A methionine on a β-strand, in the company of isoleucines and a phenylalanine, marks the binding site on this RimJ/RimL-family protein N-acetyltransferase from Bacillaceae. Its partner here is a helical minibinder of 71 residues.

Target: MIRLIMERDAEPFLKLCRKIDEETEFMLFEEGERATTIEQQQNIIKKISQSSNSAIFVAEIENKLVGYLMAIGSKPKRIRHSVYIVAGVTRENSGKGIGTQLFKELENWAKTIGVIRLELTVRINNTSAISLYKKLGYEIEGTKRAACIMDGNLVDSYYMSKILKYT

Starting binder: SGMLSQFDDPEEKEEVAEDVYFFYLAALLMNRQQGVDLLFHKFGDLISEEEIREILSMDMDYDEFAEYLSN

Predicted complex (target, then binder):
Amino acid sequence: MIRLIMERDAEPFLKLCRKIDEETEFMLFEEGERATTIEQQQNIIKKISQSSNSAIFVAEIENKLVGYLMAIGSKPKRIRHSVYIVAGVTRENSGKGIGTQLFKELENWAKTIGVIRLELTVRINNTSAISLYKKLGYEIEGTKRAACIMDGNLVDSYYMSKILKYT
Amino acid sequence: SGMLSQFDDPEEKEEVAEDVYFFYLAALLMNRQQGVDLLFHKFGDLISEEEIREILSMDMDYDEFAEYLSN
């Protein structure tokens, strides 16, 4: 089931994000701890949820969070038609259509508020995510060269976007 | 940092500050490196990576954040 995040999800959401980080190896080389307490996360969730052009969706299976999608809308008038996307699904739940469901709900929401441009970045080695985004109608707009180092290797990222059409 | 000093229009200053603030909130929900990457991607021409790492170590409300960007 895809739903909007709630303040009570703060702790399970933190655990979800940590699990996805571990599965993508972000945590293996990070020495810093998270700066936020659970109470601070609840407040952040509240603030984002109160924004007219931002939202956080969660995927829930058997009362457990297994994926998320954050949609952060730009605030300056000249780019307010754009929303930036961050998403992740746990490895054990990959390939079950959860990413498709999250992005479908995103588009339903985006249309209700008149969003035109959806944008994201993705590391080029994340071939499953790139395949999903292309299937959903996203196009590569550019390459962020040498975006990060993974296992001693420079890894590029793609800038991808989808332009929503209204009839 | 003085990031907002390059904007003369008060409405534009407020819109930019609010924009950075909401991406800062999103970045705080991420692991540190992912949050740094997001903010640098969106605002790297306005905020240095060092400043990004500094603000991600802080807990600021909007008024504190906007004041930080103004100085």

All structures are computed, so read every effect on binding as a prediction, not a measurement. Mutations are always in the binder, and target residues are marked as such. Each trial modifies, and is compared with, the current lead, initially the starting binder.

## Trial 1

Problem: Does binding survive Leu25Trp/Leu28Gln/Leu29Glu/Asn31Tyr intact?

Solution: No, it is predicted to weaken sharply, and no reliable pose emerges. In the lead, all three leucines of helix 1 touch target Ile44, with Leu29 also reaching target Phe13 and Met70. A charge in this greasy patch is plausibly costly, though the added bulk at 25 or 31 could also matter.

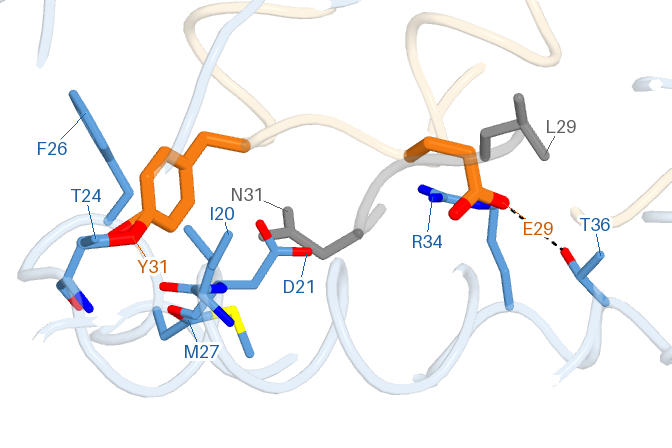
Leu29Glu and Asn31Tyr near target Asp21, Phe26 and Arg34, with old side chains gray, new ones orange and target residues blue. The close-ups each come from a single predicted structure, whose polar contacts are dashed; the text goes by what most predictions agree on, which may be fewer bonds.

## Trial 2

Problem: Can you tell whether Glu12Arg/Phe23Met/Asn31Ala/Arg32Asp compromises binding?

Solution: It does, in the model. The pose shifts, Arg12 loses the salt bridge to target Arg78, and Ala31 cannot hydrogen-bond to target Asp21 as asparagine did. Asp32 pairs with target Arg34 but also sits close to Asp21, where like charges may repel.

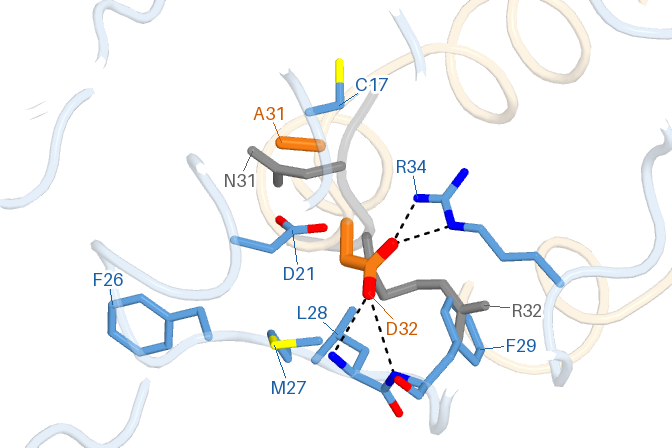
Arg32Asp and Asn31Ala near target Asp21 and Arg34, with the old binder laid onto the new pose.

## Trial 3

Problem: Is binding up, down or flat after Glu12Gln/Ala26Leu/Leu29Met/Leu38Glu?

Solution: Far down, by prediction, with no trustworthy pose to inspect. Ala26 rests against target Ile72, where leucine may not fit, and Leu38 lies on target Tyr84, whose ring probably suits a hydrocarbon better than a carboxylate. Neither suspicion is tested alone.

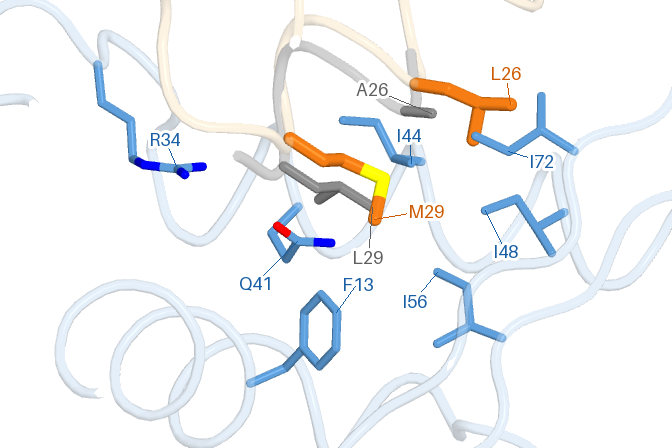
Leu29Met and Ala26Leu among target Phe13, Ile44 and Ile72.

## Trial 4

Problem: Does binding come through Leu28Arg/Gln34Met intact?

Solution: Yes, predicted binding is about the same. Arg28 keeps leucine's contact with target Ile44 and adds a hydrogen bond to target Gln40, while Met34 meets target Phe26. Position 28 seems to accept a polar tip on a long stem. The lead is unchanged.

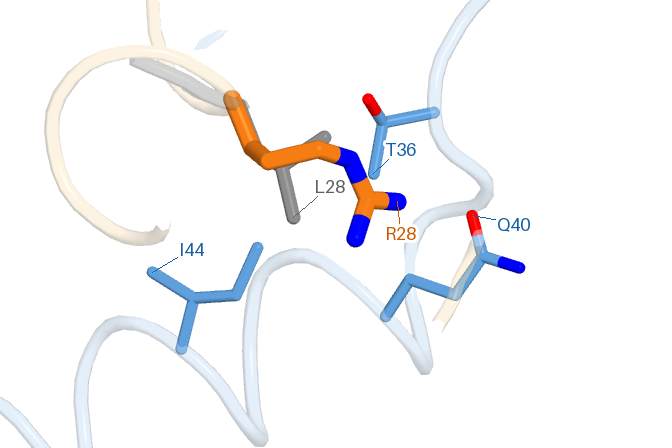
Leu28Arg beside target Thr36, Gln40 and Ile44.

## Trial 5

Problem: Would you say Ser5Asn/Phe7Ile/Arg32Pro/His41Thr compromises binding?

Solution: No, computed binding is essentially intact. Positions 5, 7 and 32 have little or no contact to lose. In helix 2, Thr41 trades histidine's packing on target Tyr84 and Tyr159 for a hydrogen bond to target Lys144. These mutations are not kept.

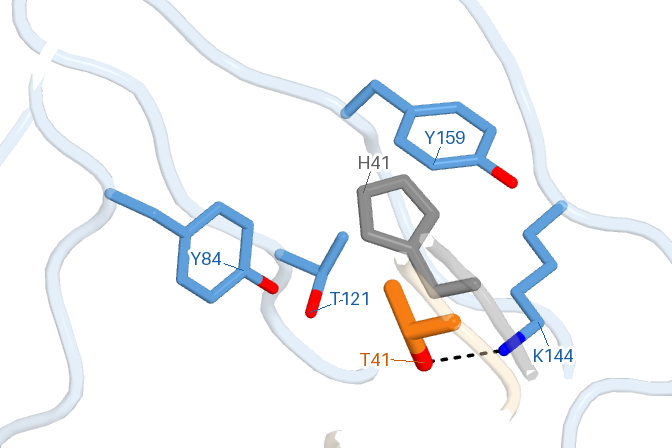
His41Thr with target Tyr84, Lys144 and Tyr159.

## Trial 6

Problem: Up, down or flat: where does Leu29Pro/Leu56Tyr leave binding?

Solution: Down, the model predicts. Pro29 still touches target Phe13 and Gln41 but loses target Ile44, Met70 and the backbone hydrogen bond to Arg34. Its short, rigid ring probably fills the patch poorly. Tyr56 makes no lasting contact, although an indirect effect remains possible.

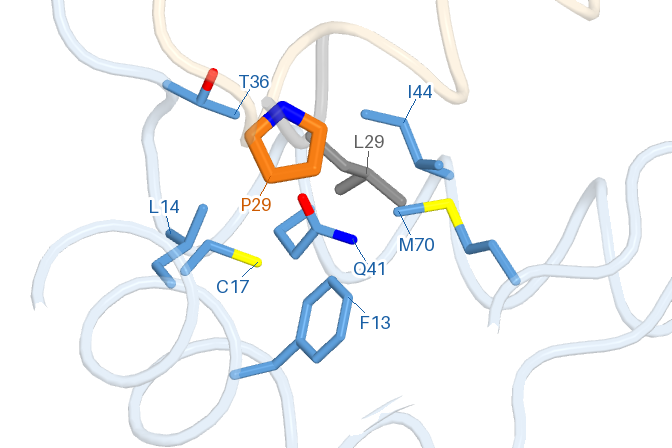
Leu29Pro among target Phe13, Gln41, Ile44 and Met70.

## Trial 7

Problem: Does binding survive Glu11Arg/Leu56Phe?

Solution: No, predicted binding falls steeply. Arg11 replaces an acid that paired with target Lys77, putting positive charge near a basic loop. Phe56 only grazes the target, while binder residues 29 and 30 lose their backbone hydrogen bonds to target Arg34. Repulsion may contribute, but the contacts hardly explain so large a drop.

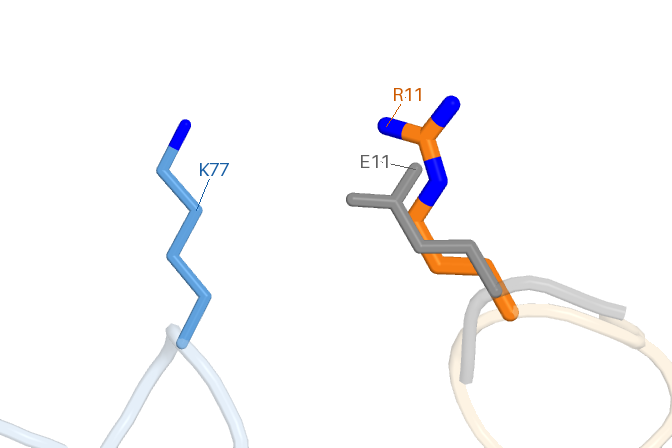
Glu11Arg with target Lys77.

## Trial 8

Problem: Can you tell whether Leu25Glu/His41Thr compromises binding?

Solution: It doesn't; it strengthens predicted binding, and this design becomes the current lead. Glu25 gives up target Ile48 but still lies along target Ile44 and Lys47, now forming a salt bridge with the lysine. Thr41 retains the packing on target Tyr84 and Tyr159. Binder Phe22 gains target Ser54 and Ile72, while Glu11 loses its salt bridge.

Since His41Thr was part of a neutral set in trial 5, Glu25 is the tempting explanation, but it is not isolated.

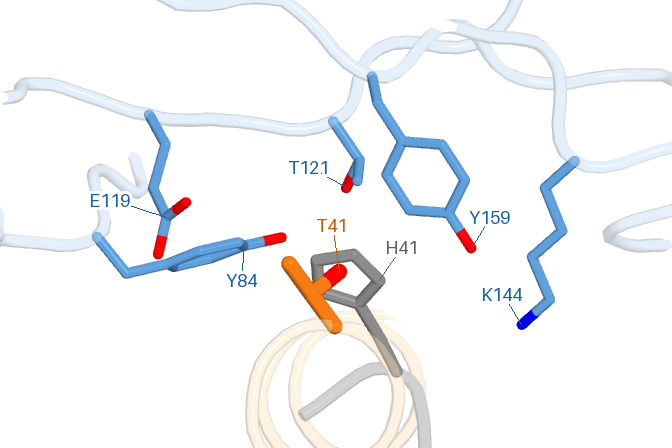
His41Thr near target Tyr84, Glu119 and Tyr159.

## Trial 9

Problem: Is binding up, down or flat with Val20Phe/Phe23Asn/Leu28Gln/Phe65Met?

Solution: Up, by prediction, and all four mutations pass into the current lead. Gln28 keeps target Ile44 and adds target Thr36. Asn23 largely withdraws from target Ile72, Gly73 and Ser74, while binder Lys42 leaves target Glu119 to hydrogen-bond with the backbone of Ile72 and Gly73. Removing the ring may make room for that lysine. Positions 20 and 65 have no stable target contact, and no single mutation can claim the gain.

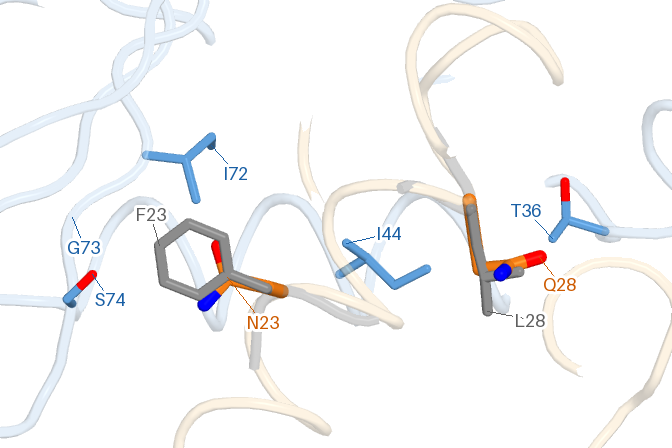
Leu28Gln and Phe23Asn with target Thr36, Ile44, Ile72 and Gly73.

## Trial 10

Problem: Does binding stay intact through Asp19Ile/Glu25Asp/Ala26Ser/Phe40Tyr?

Solution: No, it weakens in the model. Ile19 cannot make aspartate's hydrogen bond to the backbone of target Lys75 and touches only target Pro76. The shorter Asp25 keeps the salt bridge but loses its packing on target Ile44 and Lys47. Either loss could matter; Ser26 and Tyr40 keep their predecessors' partners.

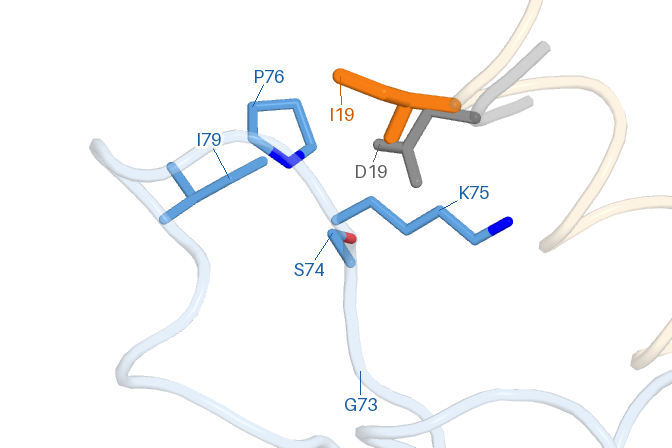
Asp19Ile beside target Ser74, Lys75 and Pro76.

## Trial 11

Problem: Would you say Glu15Asp/Glu18Gln/Phe22Tyr/Asn31Tyr compromises binding?

Solution: Yes, predicted binding suffers. Tyr22 hydrogen-bonds to target Ser51 and Ser54 but surrenders phenylalanine's packing on target Ile48 and Ile72. Tyr31 loses the hydrogen bond to target Asp21, and Asp15 falls short of target Pro76. The new polar bonds apparently do not repay these losses.

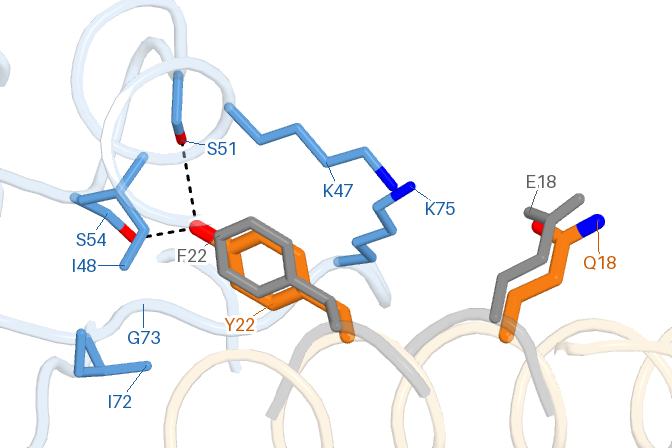
Phe22Tyr and Glu18Gln near target Ile48, Ser51, Ser54 and Lys75.

## Trial 12

Problem: Up, down or flat: what does Glu12Gln/Glu15Val do to binding?

Solution: Flat, as computed, so the lead stands. Gln12 drops the salt bridge with target Arg78, and Val15 rests on target Pro76 as glutamate did. That ion pair seems dispensable, perhaps because water competes for it.

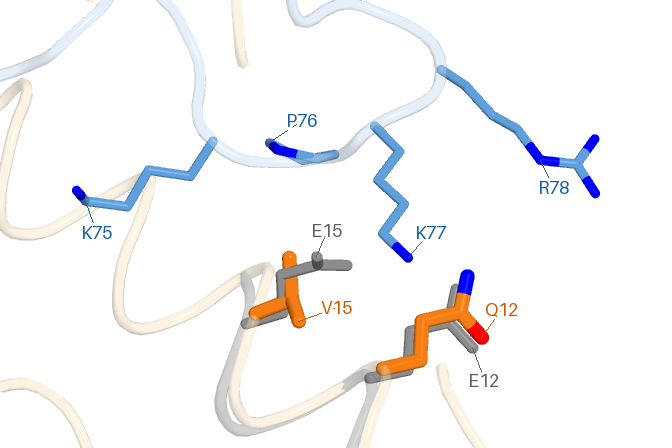
Glu15Val and Glu12Gln by target Pro76, Lys77 and Arg78.

## Trial 13

Problem: Does binding survive Lys13Arg/Glu25Leu/Asn31Ser/Phe40His intact?

Solution: Yes, the prediction hardly moves, and the lead is retained. Leu25 packs on target Ile44 and Lys47 without a salt bridge. Ser31 hydrogen-bonds to the target's own Glu25 instead of its Asp21, and His40 adds a hydrogen bond to target Lys144. Either these bonds compensate, or the charge at binder position 25 matters less than trial 8 suggests.

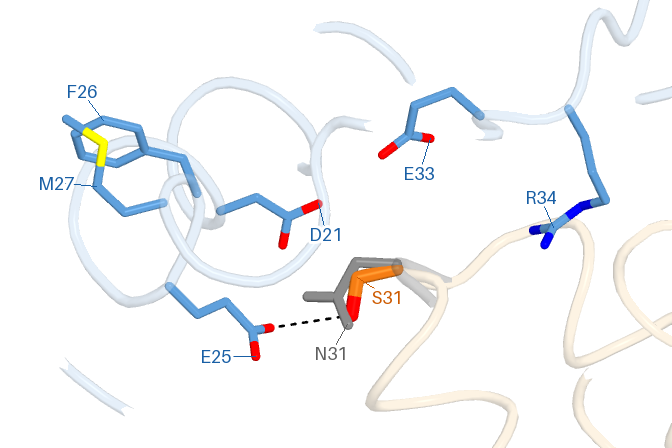
Asn31Ser near target Asp21, Glu25 and Phe26.

## Trial 14

Problem: Can you tell whether Gln28Leu/Arg32Lys compromises binding?

Solution: It is predicted to leave binding intact, without displacing the lead. Leu28 still touches target Ile44, and Lys32 settles against target Glu30. The harmless return to leucine suggests that Gln28 is not the main source of the gain in trial 9.

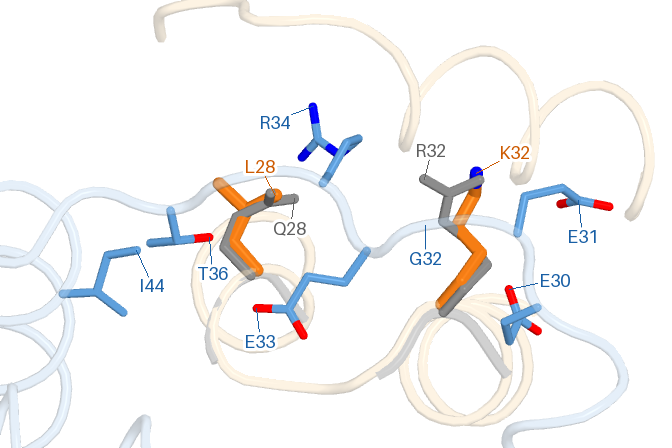
Gln28Leu and Arg32Lys with target Glu30, Thr36 and Ile44.

## Trial 15

Problem: Is binding up, down or flat after Arg32Lys/Gln33Asn?

Solution: Flat, in the model, and the lead stays. Both helix 2 positions merely brush the target before and after, so these conservative swaps probably have little to disturb.

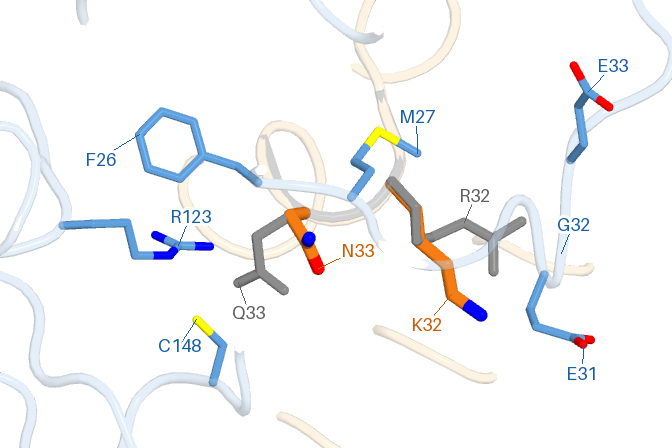
Gln33Asn and Arg32Lys near target Glu31 and Arg123.

## Trial 16

Problem: Does binding come through Glu25Lys/Met30Gln/Phe40Leu/Glu49Thr intact?

Solution: No, it is expected to weaken. Lys25 keeps target Ile44 but loses target Lys47, which now shares its charge. The more polar Gln30 keeps target Met70 but loses target Val86. Leu40 still touches target Lys144, whereas Thr49 forfeits the salt bridge to it. The cost may be shared.

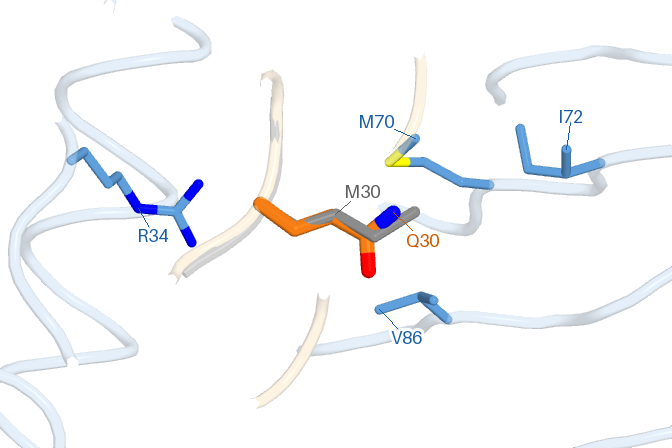
Met30Gln among target Met70, Ile72 and Val86.

## What the target wants

The best design comes from trial 9 and carries Val20Phe/Phe23Asn/Leu25Glu/Leu28Gln/His41Thr/Phe65Met. It is predicted to bind far better than the start, with a confidently modelled interface.

Final binder: SGMLSQFDDPEEKEEVAEDFYFNYEAAQLMNRQQGVDLLFTKFGDLISEEEIREILSMDMDYDEMAEYLSN

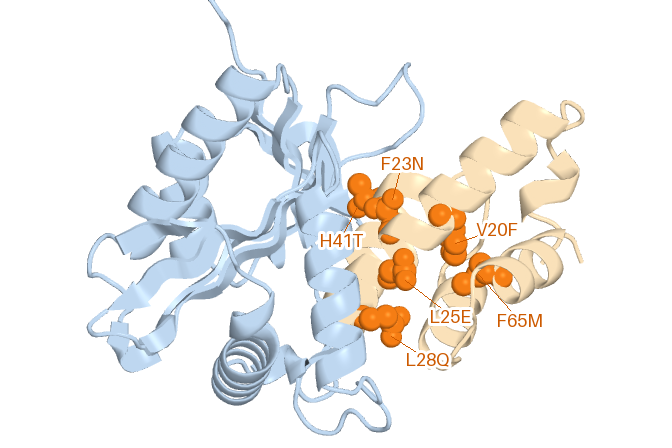
The whole final complex, with the target pale blue, the binder pale orange and side chains that differ from the start as orange spheres.

Because mutations come in groups, these preferences are inferences. The predictions favor a hydrophobic core: binder Phe22 against target Ile48 and Ile72, a small Ala26 on Ile72, Leu29 against Ile44 and Met70, Met30 on Met70 and Val86, and Leu38 on Tyr84.

Around it, they favor binder Asp19 and Lys42 bonding to the target backbone from Ile72 to Lys75, with asparagine accepted at 23, and a small hydrogen-bonding residue at 31. Position 25 suits glutamate or leucine, which both pack on target Ile44 and Lys47. Binder Glu49 pairs with target Lys144, while positions 12, 28 and 32 allow more variety.

The predictions argue against replacing Leu29, adding polarity to the core, enlarging Ala26, putting tyrosine at 31, or placing positive charge opposite target Lys47, Lys77 and Arg78.